# Substitutions in a minibinder modelled against a Clostridium ferredoxin

Target, Clostridium ferredoxin (possibly a single domain of it): MGKIFYFTSTGNSLYVGKKIKEKIDIDLVSIPKIKDEKVVVNEDMIGIIFPLHCFSIPEIVENFIKRLDIKGNPYIFAVQVTGGGSSNNGFFTIDKILKSKGLKLNNFTEIKYISNYTRAGKNPTEERAKEAIKREEEKLNRFIEDLIDRKEENKAVNKQALSMFIHNMWRYKYKNKDKHFNVNSNCISCSMCKKICPVENIDLEDGKPIWKGKCIDCMACINICPEKAINIGTKTEKKNRYKNPYINPNELI

Starting minibinder, 65 residues: MDYDLNDPDLTPFEKLVAAAQGSPRGVTYEQLDALVSADMTNEEAWDVLIAKLREHGVVSEDEPN

Co-folded model of the target and the binder:
């Protein structure tokens, strides 16, 4: 019996978790929904599935792993889901935390789907997203077989100094990431943005979202708004919005 | 992160991210990585990285740090 803890903004990490669940008797648990300061885990297989945020693991995921009280010596795996970038820093960070608990990261892989980073990129069409997912299908299936067999990854996990520095700058120096988030008249007051925010950074005033300055730049609210009513300044107005094509929006709340 | 280096509104930080991803104007990830060590302060690391980007024209000499 296993448990996957996942973080997703637009569904890519959840989709990976669901593909694993098709072959392995394992529960999926959304990291932002877990409020306990100490999380006791008795399962014999544990998975961490997360997106790449500026060359490393999102802070919410890192802090969550620190909260785990893992009993026994389970098989622990990680999947980093990227929009095409790559980094070892997330795996390094997970393994370091696990080693401080007398454990280790047993296996890991990187799945390169497609970018949802609306702030800077163009975001894909649905067709391009499906192509990217299909391209990685065999790699993910092979990794799932390795999990079933409890295979161990032999590669050393080394920190990448420059990209880790950049990640720390992005995390701690560039605050108020929601400063230019706004909502236009297409808003239908559905509250989806409030429900999906992984850090509870959105309140509704007169049925419209307001951002409270705690944003982690995950792009969930701007991408998932059913009316495309949320923007960052004016630069995102003409950009596609991205959601994993196989995930229903209600699965993200 | 897919920053467009032709965007005149990019900050020096955003230009550093772009350089780490795409090697603009001949500055490579490896060249930048070689300038950073664990015993540097954040300010020291920032200064050497931005100076390198200026050397290659990714950050102009007139831009604030």

The target site is largely hydrophobic, combining helical L162, F165, I166, M169 and W170 with loop residues C54, F55, Y117 and A120. Binder helix 1 lies against target F55, I166 and W170, helix 2 against L162 and S163, and helix 3 against F165 and M169. In the binder's N-terminal loop, D7 and D9 form salt bridges with target K235.

All structures and binding outcomes here come from prediction, not experiment. Each round makes substitutions in the parent sequence, meaning the best binder so far, and is compared with it.

## The three binder helices

Round 1. Applied to this binder, V17I/N42R is predicted to be beneficial for binding. In helix 1, V17 rests on target F55, whereas I17 lightly brushes C54, F55 and I166. In helix 3, N42 lies against target F165, whereas the longer R42 reaches M169. Binder F13 and E14 also gain contacts with target K173 and Y174, respectively. Broader coverage may explain the gain, though neither substitution can be credited alone. Both are carried forward.

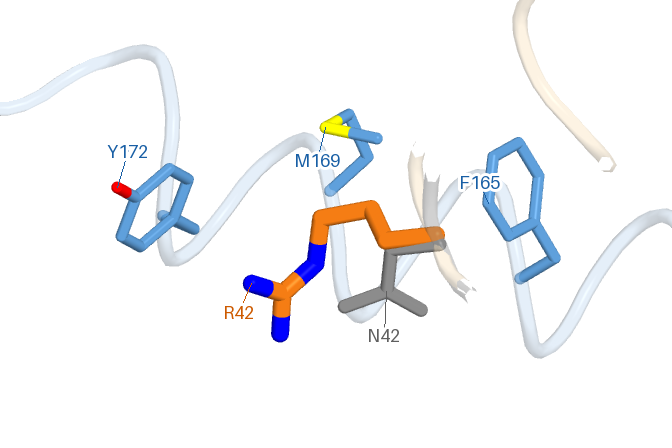
N42R near target F165, M169 and Y172, with the old side chain gray, the new one orange and target residues blue. Only one of the repeated predictions is pictured each time, with dashes for its possible hydrogen bonds; the text goes by what most predictions agree on, which may be fewer bonds.

Round 2. Once Y29W/L32W/D33I is made, the predicted interaction is severely undermined, and no reliable complex emerges. All three parent residues, in helix 2, contact target L162. Y29 also hydrogen-bonds to target S163, and D33 to the L162 backbone. Isoleucine cannot make the latter bond, and two tryptophans may crowd the patch. The parent sequence stays.

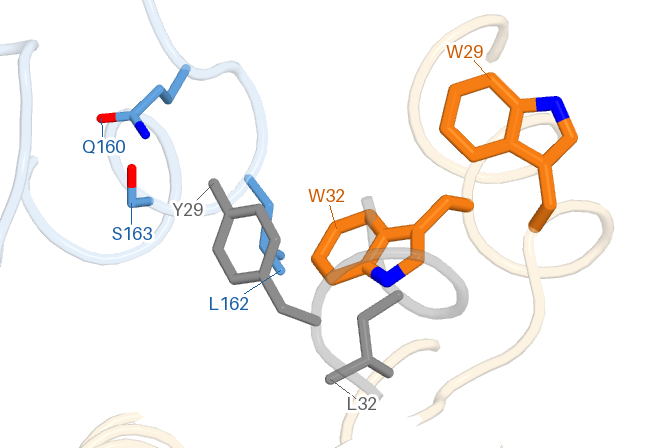
Y29W/L32W near target Q160, L162 and S163, with the variant overlaid on the parent pose.

Round 3. E14S/A20G/R42E gives a much worse predicted binder, whose placement is uncertain. In the parent, E14 hydrogen-bonds to target Y174, A20 sits on F55 and R42 on M169. Serine shortens the reach to Y174, glycine removes a methyl group and may loosen helix 1, and glutamate reverses the charge at 42. Any of these could contribute, and none is kept.

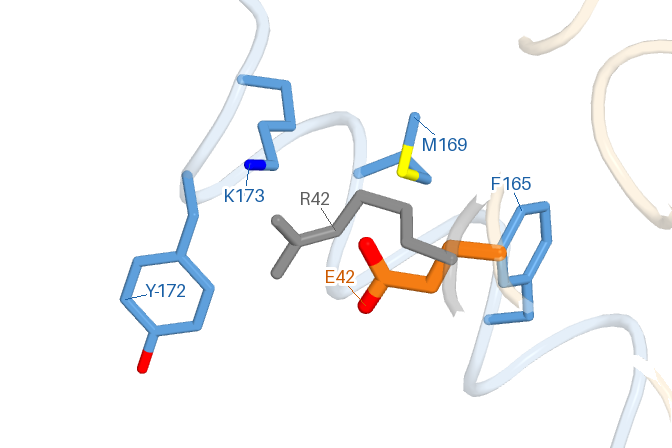
R42E near target F165, M169, Y172 and K173.

Round 4. Against the target, the D33E/W46M form is predicted to perform far worse than the parent sequence, with no dependable binding mode. Binder D33 bonds to the target L162 backbone, while W46, in helix 3, only grazes F165 and K173. Glutamate keeps the charge and methionine remains hydrophobic, so the contacts do not explain so large a loss. The pair is discarded.

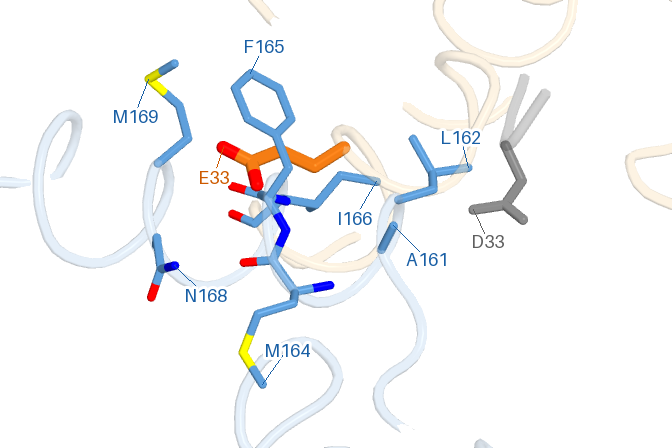
D33E near target A161, L162 and F165, with the variant superimposed on the parent pose.

Round 5. F13M/L16A/Q21E is predicted to be highly detrimental to binding, leaving the complex unresolved. In helix 1 of the parent, F13 nestles among target I166, M169, W170 and K173, L16 meets I166, and Q21 meets F55. Losing an aromatic ring, trimming leucine and putting a charge beside F55 could each weaken this hydrophobic face. The parent is retained.

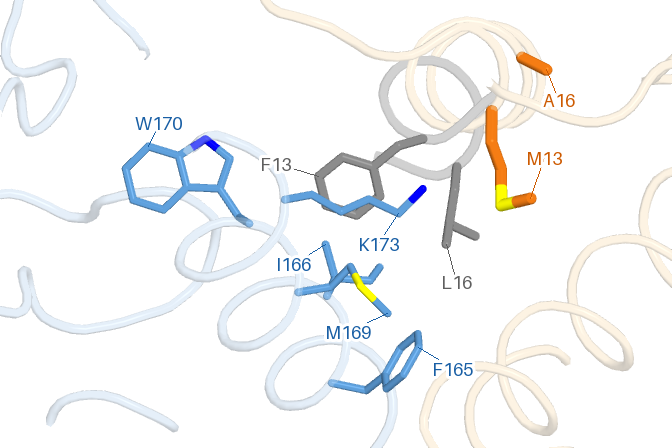
F13M/L16A near target I166, M169, W170 and K173, with the variant placed on the parent pose.

Round 6. With Q21L/Y29L, the modelled interaction is greatly weakened, and the binder has no well-defined position. Leucine could in principle replace binder Q21 against target F55. At 29, however, it lacks both the ring that covers target L162 and the hydroxyl available to S163, a plausible but unisolated cause. Neither substitution is adopted.

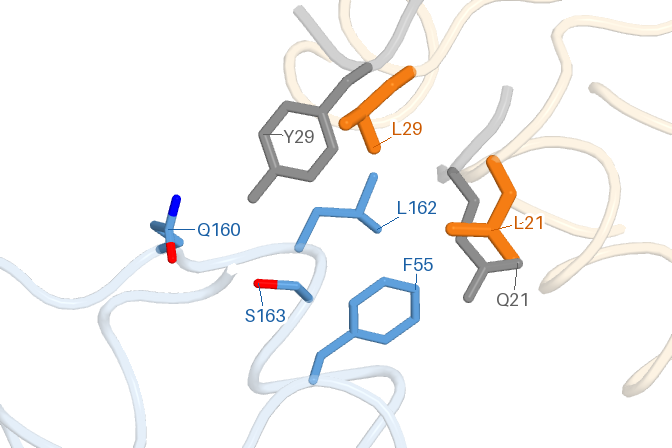
Y29L/Q21L near target F55, Q160, L162 and S163.

Round 7. E14D/R42D yields a worse predicted binder. The shorter D14 loses the hydrogen bond to target Y174 and finds no lasting partner. D42 touches target F165 in place of M169, and binder F13 loses K173. Shorter side chains appear to give up the additional coverage seen in round 1. The parent stands.

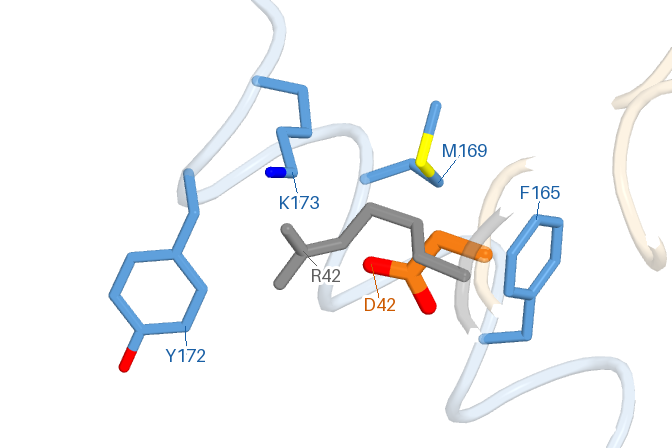
R42D near target F165, M169, Y172 and K173.

## Side chains around target L162 and F55

Round 8. The V36A/L49F form is expected to perform far worse than the parent sequence, and it has no convincing docked arrangement. Binder V36, in the loop after helix 2, just reaches target L162, and L49, in helix 3, lies against L162 and F165. Alanine may leave a gap where the rigid phenylalanine fits poorly. Both are dropped.

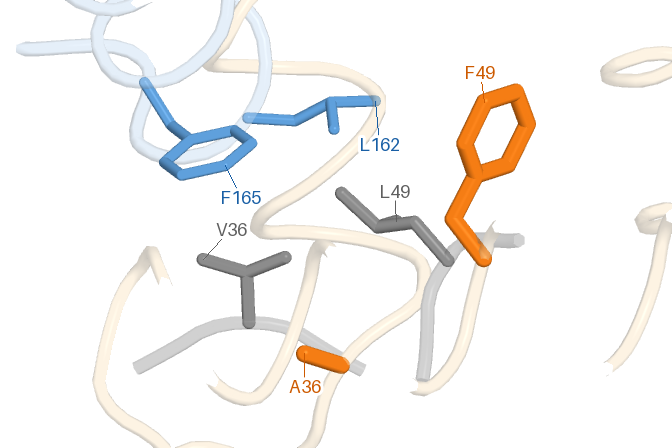
L49F/V36A near target L162 and F165, with the variant overlaid on the parent pose.

Round 9. Applied to the parent, E14K/I17M is predicted to be strongly detrimental to binding. K14 still lies against target Y174 but loses the hydrogen bond, and M17 contacts C54 without F55 or I166. Binder M1 gains target A120, but the F13–K173 and R42–M169 contacts disappear, as does a hydrogen bond from binder Y29 to S163. Such scattered losses suggest that the whole binder shifts. The variant is set aside.

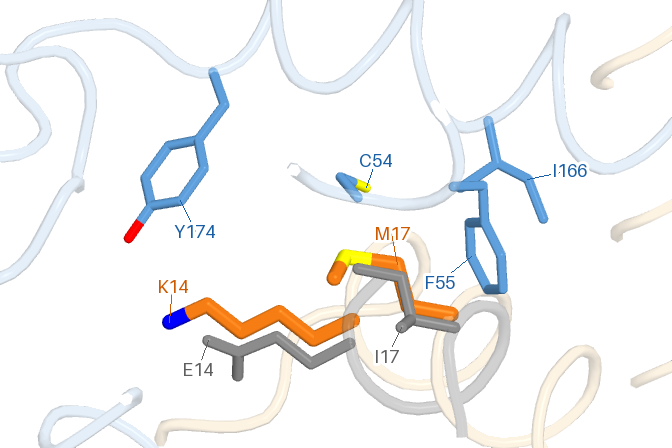
I17M/E14K near target C54, F55, I166 and Y174.

Round 10. Once D33E/V36I is made, the predicted interaction is strengthened. The longer E33 contacts both target A161 and L162 and hydrogen-bonds to their backbones, where D33 reaches only L162. An acid suits this spot, probably because backbone amides are exposed near the start of the target helix. I36 turns a glancing contact with L162 into a full one. Binder I17 also settles onto target F55, while E14 loses Y174. Since D33E also appears in round 4, its effect seems to depend on its companions. Both substitutions join the parent.

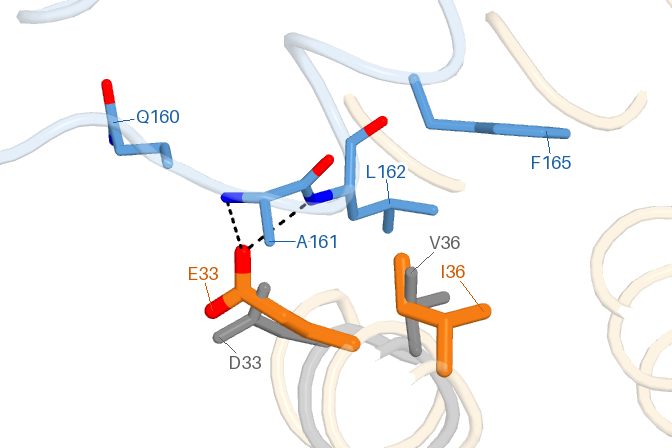
D33E/V36I near target Q160, A161, L162 and F165.

## The N-terminal loop and the helical faces

Round 11. D7E/F13W makes a far poorer predicted binder, with no trustworthy pose. Glutamate retains the charge with which loop residue D7 pairs with target K235, though at a different reach. Tryptophan may be too large for the space F13 fills among target I166, M169 and W170. The two effects cannot be separated, and the parent is kept.

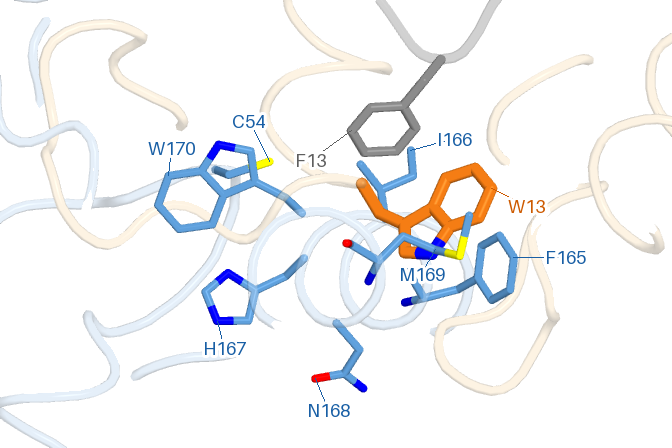
F13W near target I166, M169 and W170, with the variant superimposed on the parent pose.

Round 12. Against the target, the Y29F/L32K/E33D form is predicted to fare much worse than the parent sequence, and its orientation is unclear. F29 lacks the hydroxyl for bonding to target S163, K32 brings a charge to the leucine contact with L162, and D33 shortens the reach to A161. Helix 2 probably loses polar and hydrophobic support together. None is carried forward.

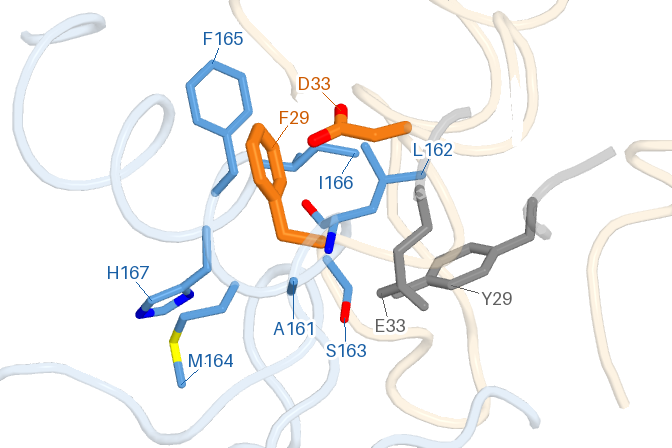
Y29F/E33D near target A161, L162 and S163, with the variant placed on the parent pose.

Round 13. Q21S/A38D/W46M is predicted to benefit binding. Flexible M46 lies against target F165 and M169, which W46 only skims. S21 retains less contact with target F55 than Q21, and loop position 38 has no persistent target contact before or after. Binder D2 gains a hydrogen bond to target S115, and Y3 gains contact with Y117. The fit of M46 is a plausible contributor, but round 4 contains both M46 and E33, so the surrounding sequence evidently matters. All three substitutions are kept.

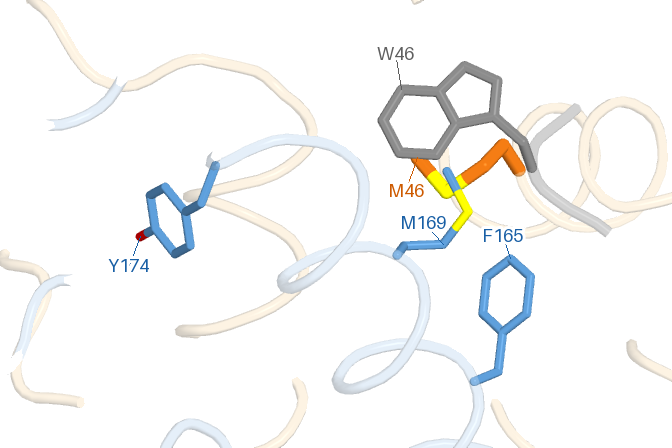
W46M near target F165, M169 and Y174.

Round 14. After Y29I/R42D, the computed interaction is weakened. I29 keeps only slight contact with target L162 and loses the tyrosine's bonds to S163, while binder E33 no longer rests on A161. D42 holds the contact with target M169 and adds a salt bridge to K173, which apparently does not offset the losses at helix 2. The parent is unchanged.

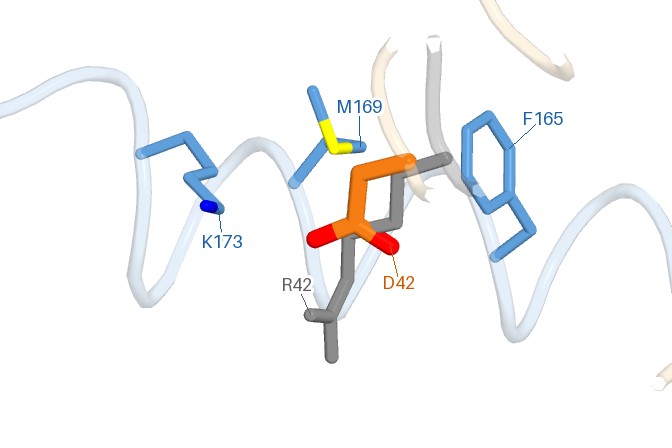
R42D near target F165, M169 and K173.

Round 15. F13W/E33D produces a much worse predicted binder that cannot be placed reliably. Binder F13 contacts target I166, M169, W170 and K173, and E33 bonds to the A161 and L162 backbones. The outcome echoes round 11 and again suggests crowding by tryptophan, although the shortened acid may share responsibility. Neither is retained.

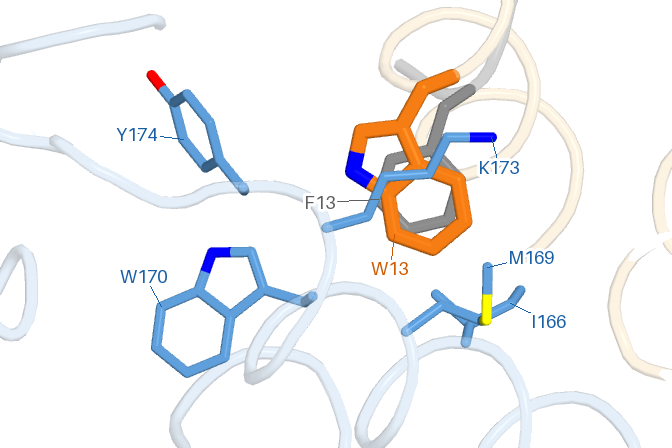
F13W near target I166, M169, W170, K173 and Y174.

## The hydrophobic patch from target F55 to F165

Round 16. The E33M/I36W form is expected to bind far less well than the parent sequence, and no credible complex forms in the model. Methionine cannot reproduce the carboxylate's bonds to the target A161 and L162 backbones. Tryptophan may overfill the space binder I36 occupies against L162 and F165. The parent remains.

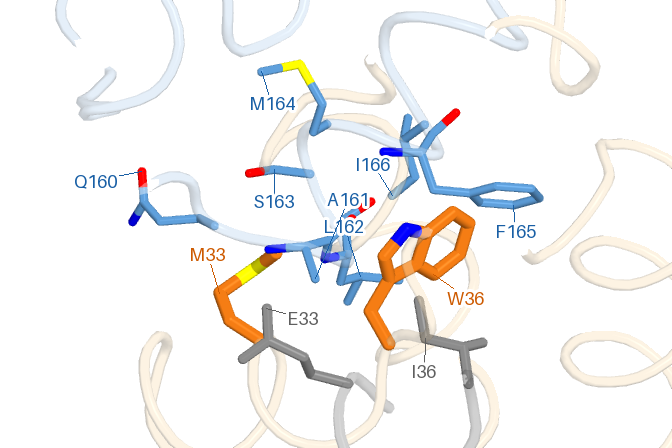
E33M/I36W near target A161, L162 and F165, with the variant overlaid on the parent pose.

Round 17. Applied to this binder, A20E/L49E is predicted to be very harmful to binding, and the pose becomes uncertain. Binder A20 faces target F55, and L49 faces L162 and F165. Both substitutions put carboxylates against nonpolar side chains, where burying an unpaired charge is probably costly. They are discarded.

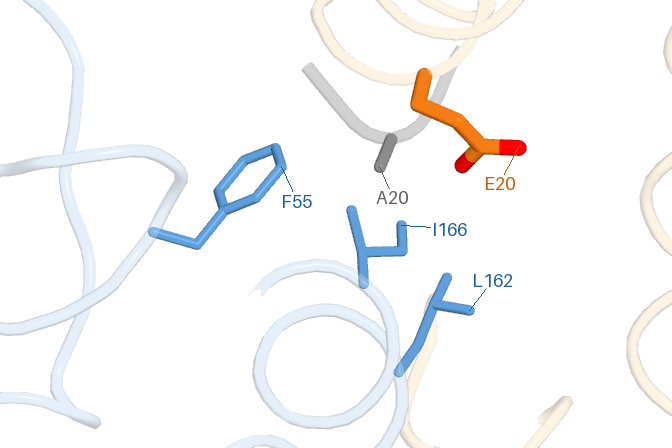
A20E near target F55, L162 and I166, with the variant superimposed on the parent pose.

Round 18. Once I17L/S21R/L32Q is made, the modelled interaction is sharply undermined, with no settled binding mode. Leucine alters the branching with which binder I17 meets target C54 and F55. Arginine adds bulk and charge beside F55, and glutamine makes the L32 contact with target L162 more polar. Each could disturb the packing, and none is adopted.

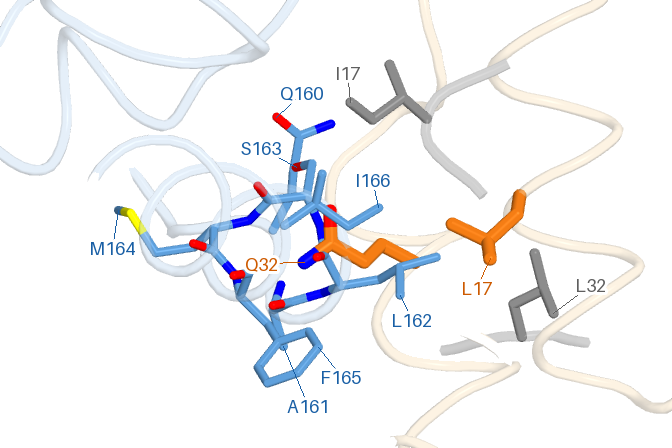
I17L/L32Q near target L162, S163 and I166, with the variant placed on the parent pose.

## The resulting interface

The best design is that of round 13: MDYDLNDPDLTPFEKLIAAASGSPRGVTYEQLEALISDDMTREEAMDVLIAKLREHGVVSEDEPN

It carries V17I/Q21S/D33E/V36I/A38D/N42R/W46M and is predicted to bind far better than the starting sequence, with a confidently modelled interface.

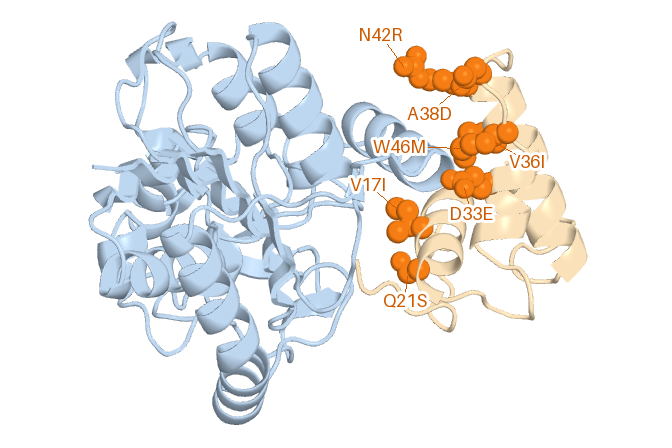
The whole final complex, with the target pale blue, the binder pale orange and side chains that differ from the start as orange spheres.

The predictions favor closely fitted hydrophobic side chains across this site. Binder F13 and L16 cover the target I166 region, I17 and A20 cover F55, and L32, I36, A45, M46 and L49 cover L162, F165 and M169. The long R42 side chain also reaches M169.

The favored polar groups lie around this patch: tyrosine at binder position 29 for target S163, glutamate at 33 for the A161 and L162 backbones, and aspartates at 7 and 9 for K235. Binder M1, D2 and Y3 add contacts around target S115 and Y117, though they are never varied.

The predictions disfavor variants with tryptophan at binder positions 13, 29, 32 or 36, charges at 20, 32 or 49, acids at 42, or any tested replacement of Y29. Because every round combines substitutions, these preferences are inferences that may depend on the surrounding sequence.